The target was the calponin-homology (CH) domain of Dictyostelium discoideum cortexillin-1: IVQEKAFTAWVNSVLDKRGEKISDVGKDLSDGVKLIFFLELISSKKFNKKYDFEPKARINMIQNVALALKFLDEELKIKVQGIGSEDFVDNNKKMILGFLWTLYRKYR

The starting antibody Fv, with its heavy (HC) and light (LC) chains each numbered sequentially: VH: QITLKESGPTLVKPTQTLTLTCTFSGFSLSGLGIEVSWIRQPPGKALEWLASIDWDDEKDYNPSLKSRLTVTKDTSKNQVVLTMTNMDPVDTATYYCARAVMDLIDYWGQGTLVTVSS VL: DIQMTQSPSSLSTSVGDRVTITCRASQDINSKLAWYQQKPGKAPKLLIYDATSLQSGVASRFSGSGSGTDFTFTISSLQPEDVATYFCQQYKSYPFTFGQGTKLEIK

Here is the predicted structure of the unmutated complex.
């Protein structure tokens, strides 16, 4: 319980610089939009790919998250194994927290 | 019902090595973002963070004491061990172990007073 | 190292009074600040984390505010069971450091 709140608080401490906020880290990254914001902010690198700011369909959400994971791998050179776009879109909390812990270790 | 309990000697002579064991229950040190920390409080003085060990076996030490401190864990026994070398009377303090999640300490042990004197 | 300066060092007030304790960090710690209560002979208890968030099971009369370097802890209406020492802690960067504490007593 405290773990999920702690990760949500960390993500919000980063997103605050852009005036954004989430309530639940297990659910509120699922469409990829705030995930992209988060990755830009922690890395101080610009995300230059076009993505859907308000995705409605599952496929568009998967595409957003795929772009975010590609940015992480190719631009940031960070390898996060075992997680795919569907884990975010389908609210796989365990996989999302493991992903965030890898980033926390890198950027804390 | 998370609990932590410190055990070890309560009296140590100067120059000796202190070994304290933290035994905990209600959580596992294998959980993501979980750490165990050691903190001390000399009588009448502020709390001082000593060391931490996390689920991934990363260790952090207070730089002022790093040469004297070692922290280890045994995840299967739910134990963390602190070793502090070359004890001095100024090291007399109550020693606590505590759980942390992403650096936030949320549960403390009851503490154990360690007195360093001849 | 980030120094945490807490004031006042002691406070004596009446049941029902509003209590305010401040904590100042020597560097920006964003919101990485916790408030603890410690009663004599007992383990410290987490009350407030992330500067403003109330820990589960903690009475709503306790609150925290601030960010950056200046932080405030408030008890809206002091109760007899609130007699304790209160201290802040930053967890922004190692070594994690604590305020020297505020001893709260009832007149």
């Amino acid at each position: 319980i405290v773990q999920e709140k702690a990760f949500t608080a960390w993500v919000n401490s980063v997103l605050d610089k852009r005036g954004e906020k989430i309530s639940d880290v297990g659910k509120d990254l699922s469409d990829g939009v705030k995930l992209i914001f988060f990755l830009e902010l922690i890395s101080s690198k610009k995300f230059n790919k076009k993505y859907d700011f308000e995705p409605k369909a599952r496929i568009n959400m998967i595409q957003n998250v795929a772009l975010a994971l590609k940015f992480l791998d190719e631009e940031l050179k960070i390898k996060v194994q075992g997680i795919g776009s569907e884990d975010f879109v389908d609210n796989n909390k365990k996989m999302i927290l493991g992903f965030l812990w890898t980033l926390y270790r890198k950027y804390r | 019902q998370i609990t932590l309990k410190e055990s070890g000697p309560t009296l140590v002579k100067p120059t000796q090595t202190l070994t304290l064991t933290c035994t905990f229950s209600g959580f596992s040190l294998s959980g993501l973002g979980i750490e165990v920390s050691w903190i001390r409080q000399p009588p009448g003085k502020a709390l001082e963070w000593l060391a931490s060990i996390d689920w991934d076996d990363e260790k952090d030490y207070n730089p002022s004491l790093k040469s004297r401190l070692t922290v280890t864990k045994d995840t299967s026994k739910n134990q963390v061990v602190l070793t502090m070398t070359n004890m001095d009377p100024v090291d007399t303090a109550t020693y606590y172990c505590a759980r942390a999640v992403m650096d936030l300490i949320d549960y403390w042990g009851q503490g154990t007073l360690v007195t360093v004197s001849s | 190292d980030i120094q945490m300066t807490q004031s006042p060092s002691s406070l004596s007030t009446s049941v029902g009074d509003r209590v305010t304790i401040t904590c100042r960090a020597s560097q920006d710690i964003n919101s990485k600040l916790a408030w603890y209560q410690q009663k004599p002979g007992k383990a410290p208890k987490l009350l407030i984390y992330d500067a403003t968030s109330l820990q589960s099971g903690v009475a709503s009369r306790f609150s925290g505010s601030g960010s950056g370097t200046d932080f405030t802890f408030t008890i809206s209406s002091l109760q007899p069971e609130d007699v304790a020492t209160y201290f802040c802690q930053q967890y922004k960067s190692y070594p994690f450091t604590f305020g020297q504490g505020t001893k709260l007593e009832i007149k």

All structures and effects described here were computed from models of the interface, not measured.

## Variant 1: HC Asp106 to Arg

HC Asp106, in CDR-H3, had no consistent contact with the target in the starting design. Replacing it with Arg was predicted to destabilize the complex severely, so the starting design remained the template. The variant could not be placed reliably on the target, leaving it unclear whether the reversed charge or the extra length was responsible.

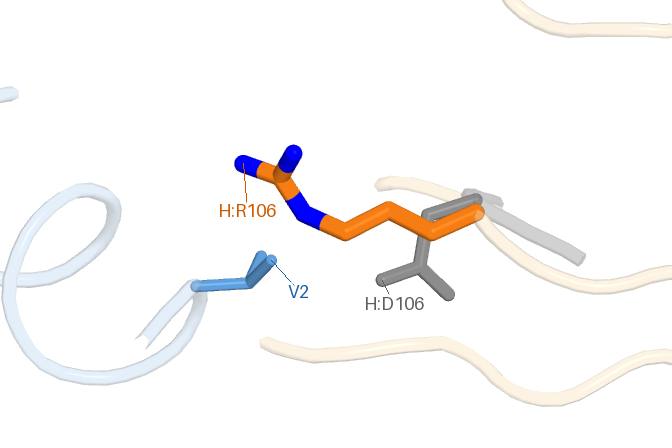
HC Asp106 (gray) to Arg (orange), with the variant overlaid on the earlier pose and target Val2 in blue. Here and below, any dashes link polar atoms that lie close in one sampled model; the description keeps to bonds found in a majority of the models.

## Variant 2: LC Tyr94 to Leu

LC Tyr94, in CDR-L3, only grazed target Arg108. The Leu variant scored above the template and took its place. Leu was just as peripheral, but the heavy chain's contacts changed: HC Leu32 now packed against target Lys94, HC Glu35 lay against target Trp101, and HC Asp54 hydrogen-bonded to that same Trp, while HC Asp56 lost its salt bridge to target Arg105. The benefit may therefore have been indirect.

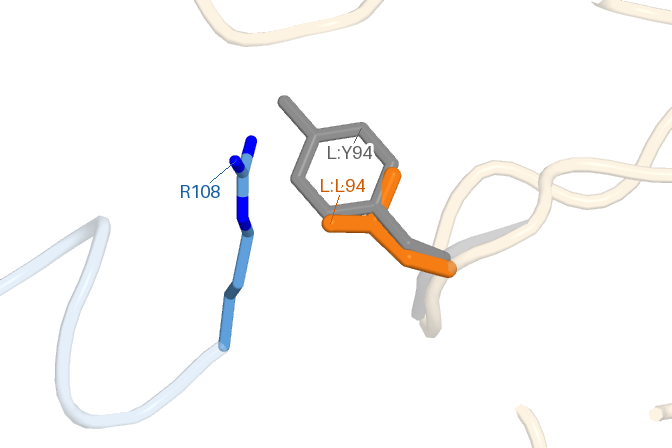
LC Tyr94 to Leu near target Arg108, with the old binder overlaid on the new pose.

## Variant 3: HC Asp54 to Trp

In CDR-H2, HC Asp54 packed against and hydrogen-bonded to target Trp101, and formed a salt bridge with target Arg105. With Trp here, the modelled interaction got much weaker, and the substitution was dropped. The indole touched both target residues but made neither polar interaction. The pose shifted, restoring the HC Asp56 salt bridge but costing CDR-H1 some of its packing. A small acid probably suited this spot better than a bulky ring.

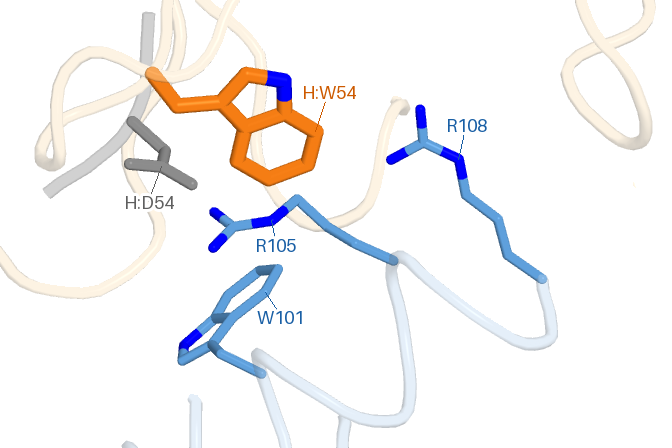
HC Asp54 to Trp, with target Trp101, Arg105 and Arg108.

## Variant 4: HC Asp106 to Tyr

In the current template, HC Asp106 rested against target Ile1 and hydrogen-bonded to its backbone. Tyr gave a poorer predicted binder, so Asp stayed. The ring lay against target Val2 instead, and HC Val101, HC Leu104 and LC Tyr49 all lost contact with target Ile1. The short carboxylate may have helped hold the target's N-terminal end in place, a job neither Tyr nor Arg seemed able to do.

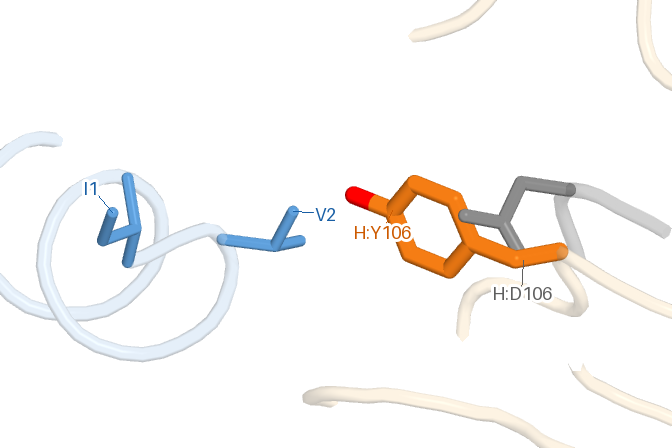
HC Asp106 to Tyr, beside target Ile1 and Val2.

## Variant 5: HC Glu35 to Met

HC Glu35, in CDR-H1, packed against target Trp101, without the salt bridge to target Arg108 that it had made in the starting design. Met was predicted to be beneficial and was carried forward. It contacted the same Trp, so the gain plausibly came from setting a flexible, nonpolar side chain against the indole in place of a charge that is costly to bury.

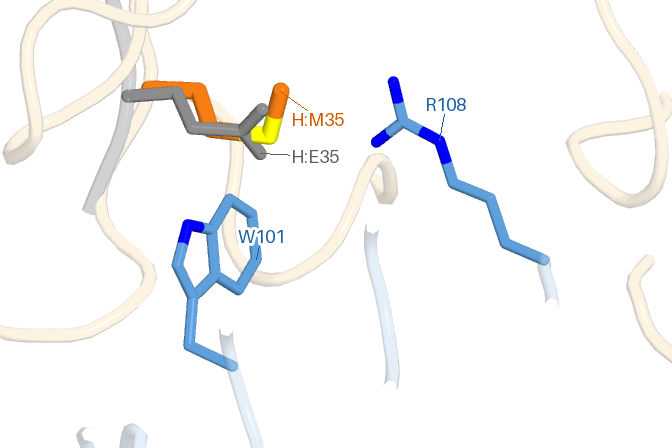
HC Glu35 to Met, with target Trp101 and Arg108.

## Variant 6: HC Asp56 to Asn

HC Asp56, in CDR-H2, by now made only glancing contact with target Trp101. The change to Asn was predicted to stabilize the complex, and this variant became the template. Asn itself remained marginal, but nearby HC Glu58 gained a hydrogen bond to target Trp101. Removing a charge from this very acidic loop may have let its neighbour settle into a better position.

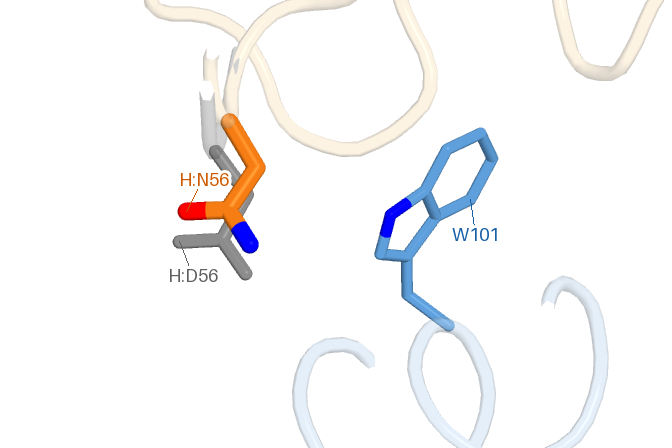
HC Asp56 to Asn, next to target Trp101.

## Variant 7: HC Val101 to Ala

HC Val101, in CDR-H3, sat against target Ile1 and Gln3. Trimmed to Ala, the design scored far below the template and was set aside. Ala merely brushed target Ile1 and Ala6, suggesting that the branched side chain was needed to fill the space at the start of the target helix.

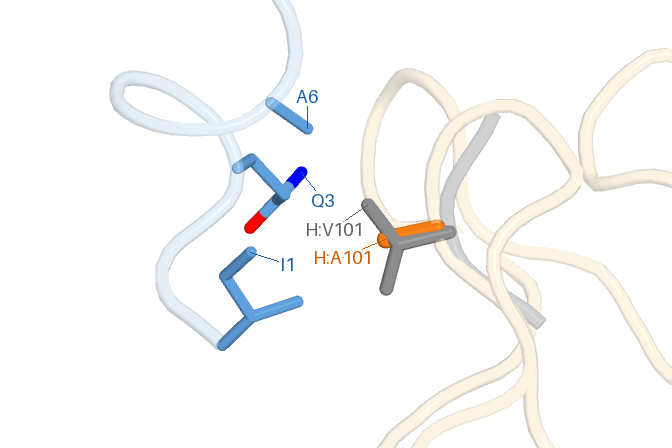
HC Val101 to Ala, with target Ile1, Gln3 and Ala6.

## Variant 8: HC Asp60 to Tyr

HC Asp60, in CDR-H2, formed salt bridges with target Arg105 and Arg108. Tyr was predicted to be strongly deleterious and was not kept. It only skimmed those arginines and target Trp101. HC Asp54 also lost its salt bridge to target Arg105, and HC Glu58 its hydrogen bond to target Trp101. Removing the acid apparently disturbed a wider polar network.

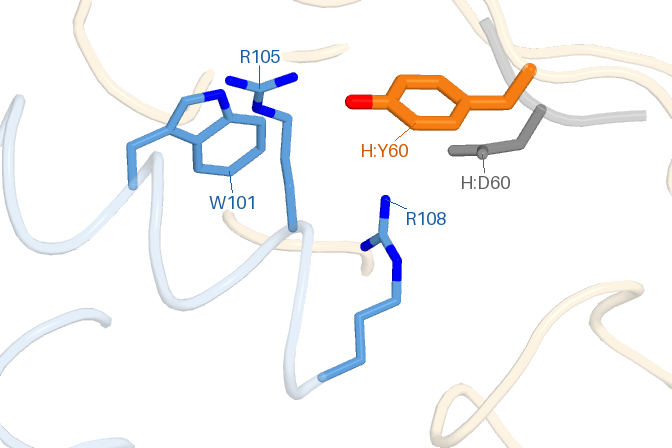
HC Asp60 to Tyr, with target Trp101, Arg105 and Arg108.

## Variant 9: HC Asp103 to Gln

In CDR-H3, HC Asp103 packed against and hydrogen-bonded to target Tyr104 while pairing with the charge of target Arg108. The Gln variant was a far poorer predicted binder, and the template was unchanged. No dependable binding pose emerged, so its contacts were unknown, but a longer, neutral amide could not have preserved the salt bridge.

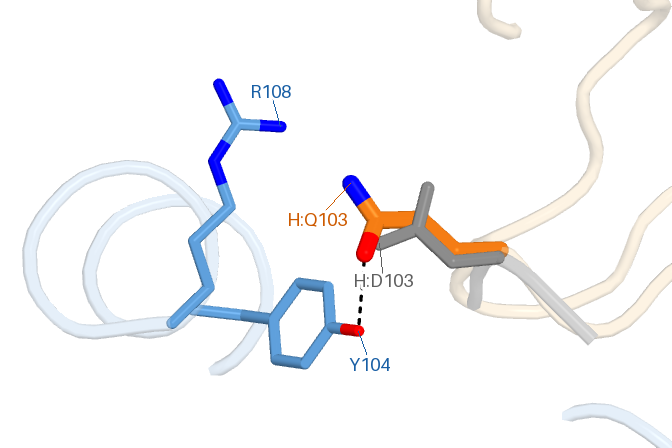
HC Asp103 to Gln, beside target Tyr104 and Arg108.

## Variant 10: HC Lys59 to Gln

HC Lys59, in CDR-H2, lay just within reach of target Arg105. Gln was predicted to be neutral, and Lys was retained. The new side chain made equally little contact, which probably explained why losing a positive charge so near the basic patch hardly mattered.

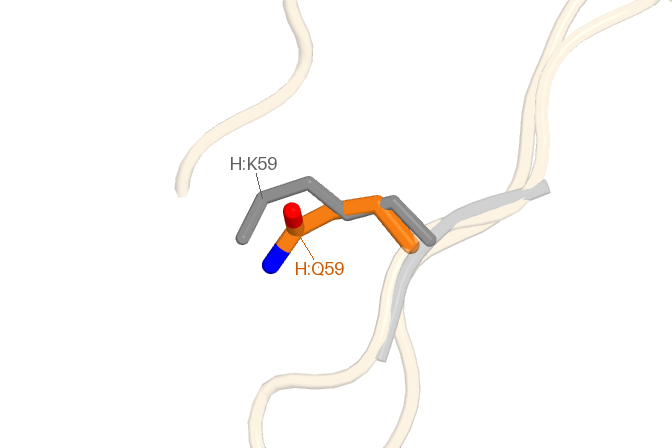
HC Lys59 to Gln, with no target residue near enough to show.

## Variant 11: HC Met102 to Trp

HC Met102, in CDR-H3, nestled among target Ala6, Phe7, Trp10 and Tyr104, with a backbone hydrogen bond to that Tyr. Trp was predicted to destabilize the complex greatly, so Met stayed. In a shifted pose, the ring lay against target Gln3, Phe7 and Trp101. HC Asp103 and LC Phe96 picked up contacts, while HC Ile34, Asp54 and Glu58 lost some. The aromatic pocket seemed to accept a pliable chain but not a large, rigid ring.

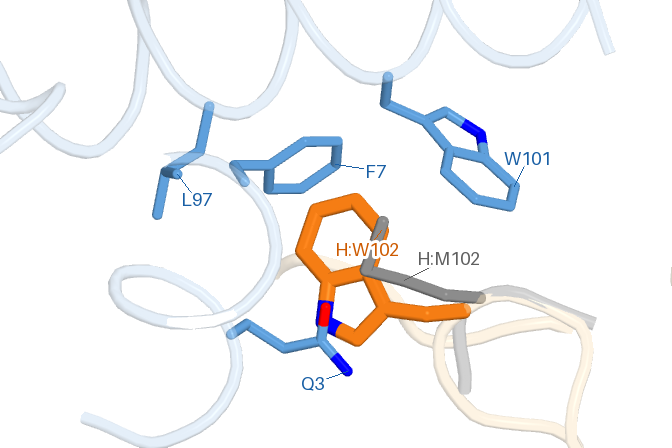
HC Met102 to Trp, with target Gln3, Phe7, Leu97 and Trp101 and the old binder overlaid on the new pose.

## Variant 12: HC Leu32 to Ile

HC Leu32, in CDR-H1, touched target Lys94 and Leu97. The modelled interaction got stronger with Ile, which joined the template. Ile kept those contacts, added target Phe7 and Gly98, and made a backbone hydrogen bond to target Gln3. Since Leu and Ile are isomers, the advantage was probably one of shape, with branching nearer the backbone fitting better between the target helices.

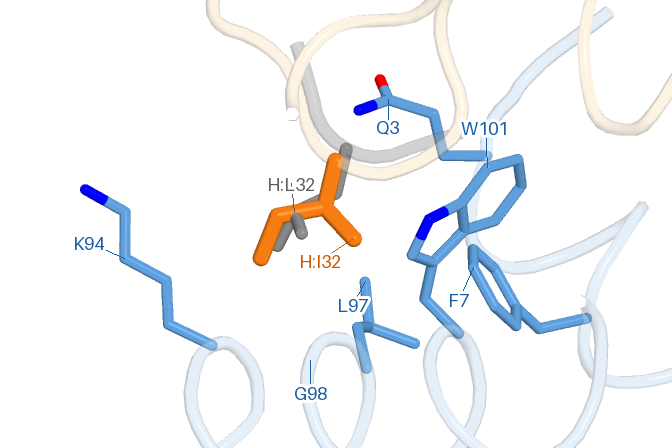
HC Leu32 to Ile, among target Gln3, Phe7, Lys94, Leu97, Gly98 and Trp101.

## Variant 13: LC Tyr49 to Met

The framework residue LC Tyr49 leaned on target Ile1. Met scored about level with the template and was not adopted. It made no lasting target contact, and HC Arg99, Val101 and Leu104 also let go of target Ile1, although HC Val101 gained target Val2. The contacts did not explain why these losses cost so little.

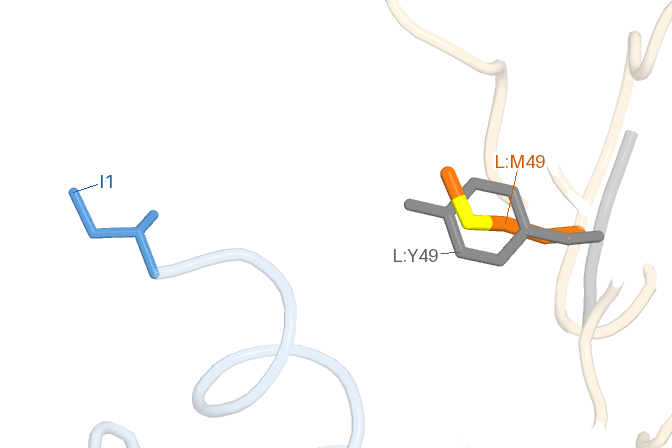
LC Tyr49 to Met, near target Ile1.

## Variant 14: HC Asp60 to Gln

HC Asp60 still bridged target Arg105 and Arg108. Gln was predicted to be deleterious and was discarded. It scarcely reached target Arg108, and HC Glu58 again lost its hydrogen bond to target Trp101. As neither a polar amide nor Tyr could stand in for Asp, the negative charge was likely what counted here.

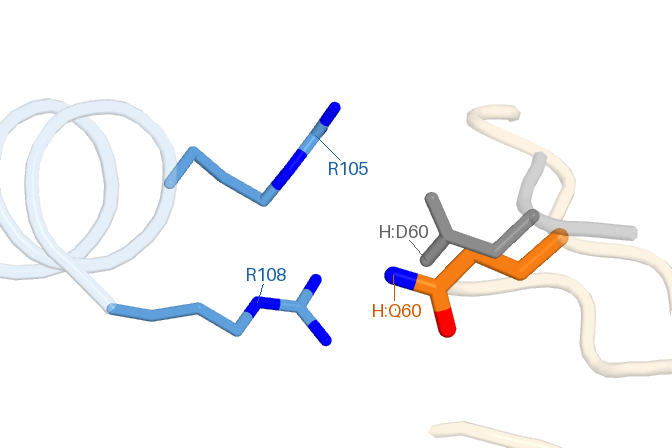
HC Asp60 to Gln, with target Arg105 and Arg108.

## Variant 15: HC Gly33 to Val

HC Gly33, in CDR-H1, was in faint contact with target Phe7 and Trp101. Val made the modelled interaction much weaker, so Gly remained. Val packed against both rings, and HC Asp54, Trp55 and Asp103 gained contacts too. However, HC Ile32 lost target Phe7 and Gly98, and HC Glu58 its hydrogen bond to target Trp101. The added bulk may have displaced its neighbour or strained a loop that relied on the flexibility of Gly.

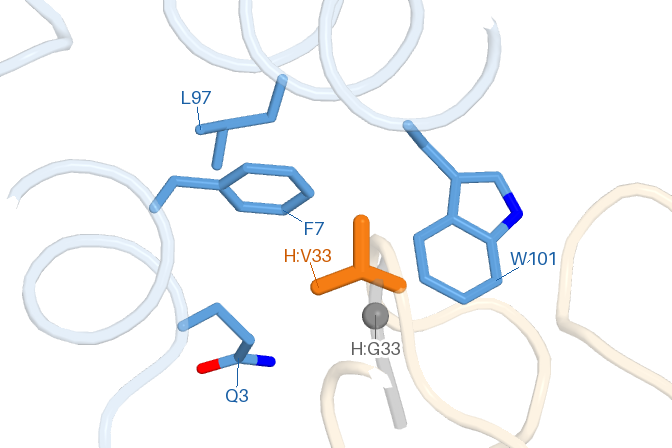
HC Gly33 to Val, with target Gln3, Phe7, Leu97 and Trp101.

## The best design and what the target favored

Variant 12 was the best overall and a far better predicted binder than the start. It combined HC Leu32 to Ile, HC Glu35 to Met, HC Asp56 to Asn and LC Tyr94 to Leu.

Its sequence: VH: QITLKESGPTLVKPTQTLTLTCTFSGFSLSGIGIMVSWIRQPPGKALEWLASIDWNDEKDYNPSLKSRLTVTKDTSKNQVVLTMTNMDPVDTATYYCARAVMDLIDYWGQGTLVTVSS VL: DIQMTQSPSSLSTSVGDRVTITCRASQDINSKLAWYQQKPGKAPKLLIYDATSLQSGVASRFSGSGSGTDFTFTISSLQPEDVATYFCQQYKSLPFTFGQGTKLEIK

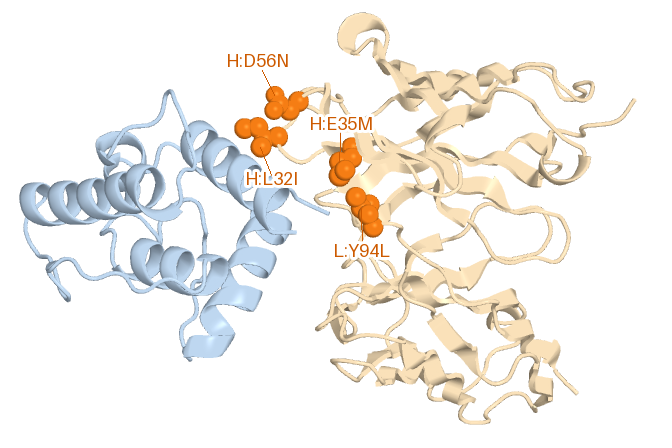
The whole final complex, with the target pale blue, the binder pale orange and side chains that differ from the start as orange spheres.

The heavy chain carried nearly all of the modelled interface. Against the target's nonpolar helical surface, the predictions favored medium-sized hydrophobic side chains: HC Met102 in the aromatic pocket, HC Ile32 between target Phe7 and Leu97, HC Val101 by target Ile1 and Gln3, and HC Met35 joining HC Trp55 on target Trp101. Opposite target Arg105 and Arg108, they favored acids, namely HC Asp54, Asp60 and Asp103, supported by HC Glu58. HC Asp106 was also preferred near the backbone of target Ile1.

Acids lacking a salt bridge at HC 35 and 56 were better replaced by neutral residues, and Leu was preferred to Tyr at the peripheral LC 94, while HC 59 and LC 49 tolerated the substitutions tried. The predictions argued against neutralizing the paired aspartates, shrinking HC Val101, or adding bulk at HC 33, 54, 102 or 106, even where a larger side chain made new contacts.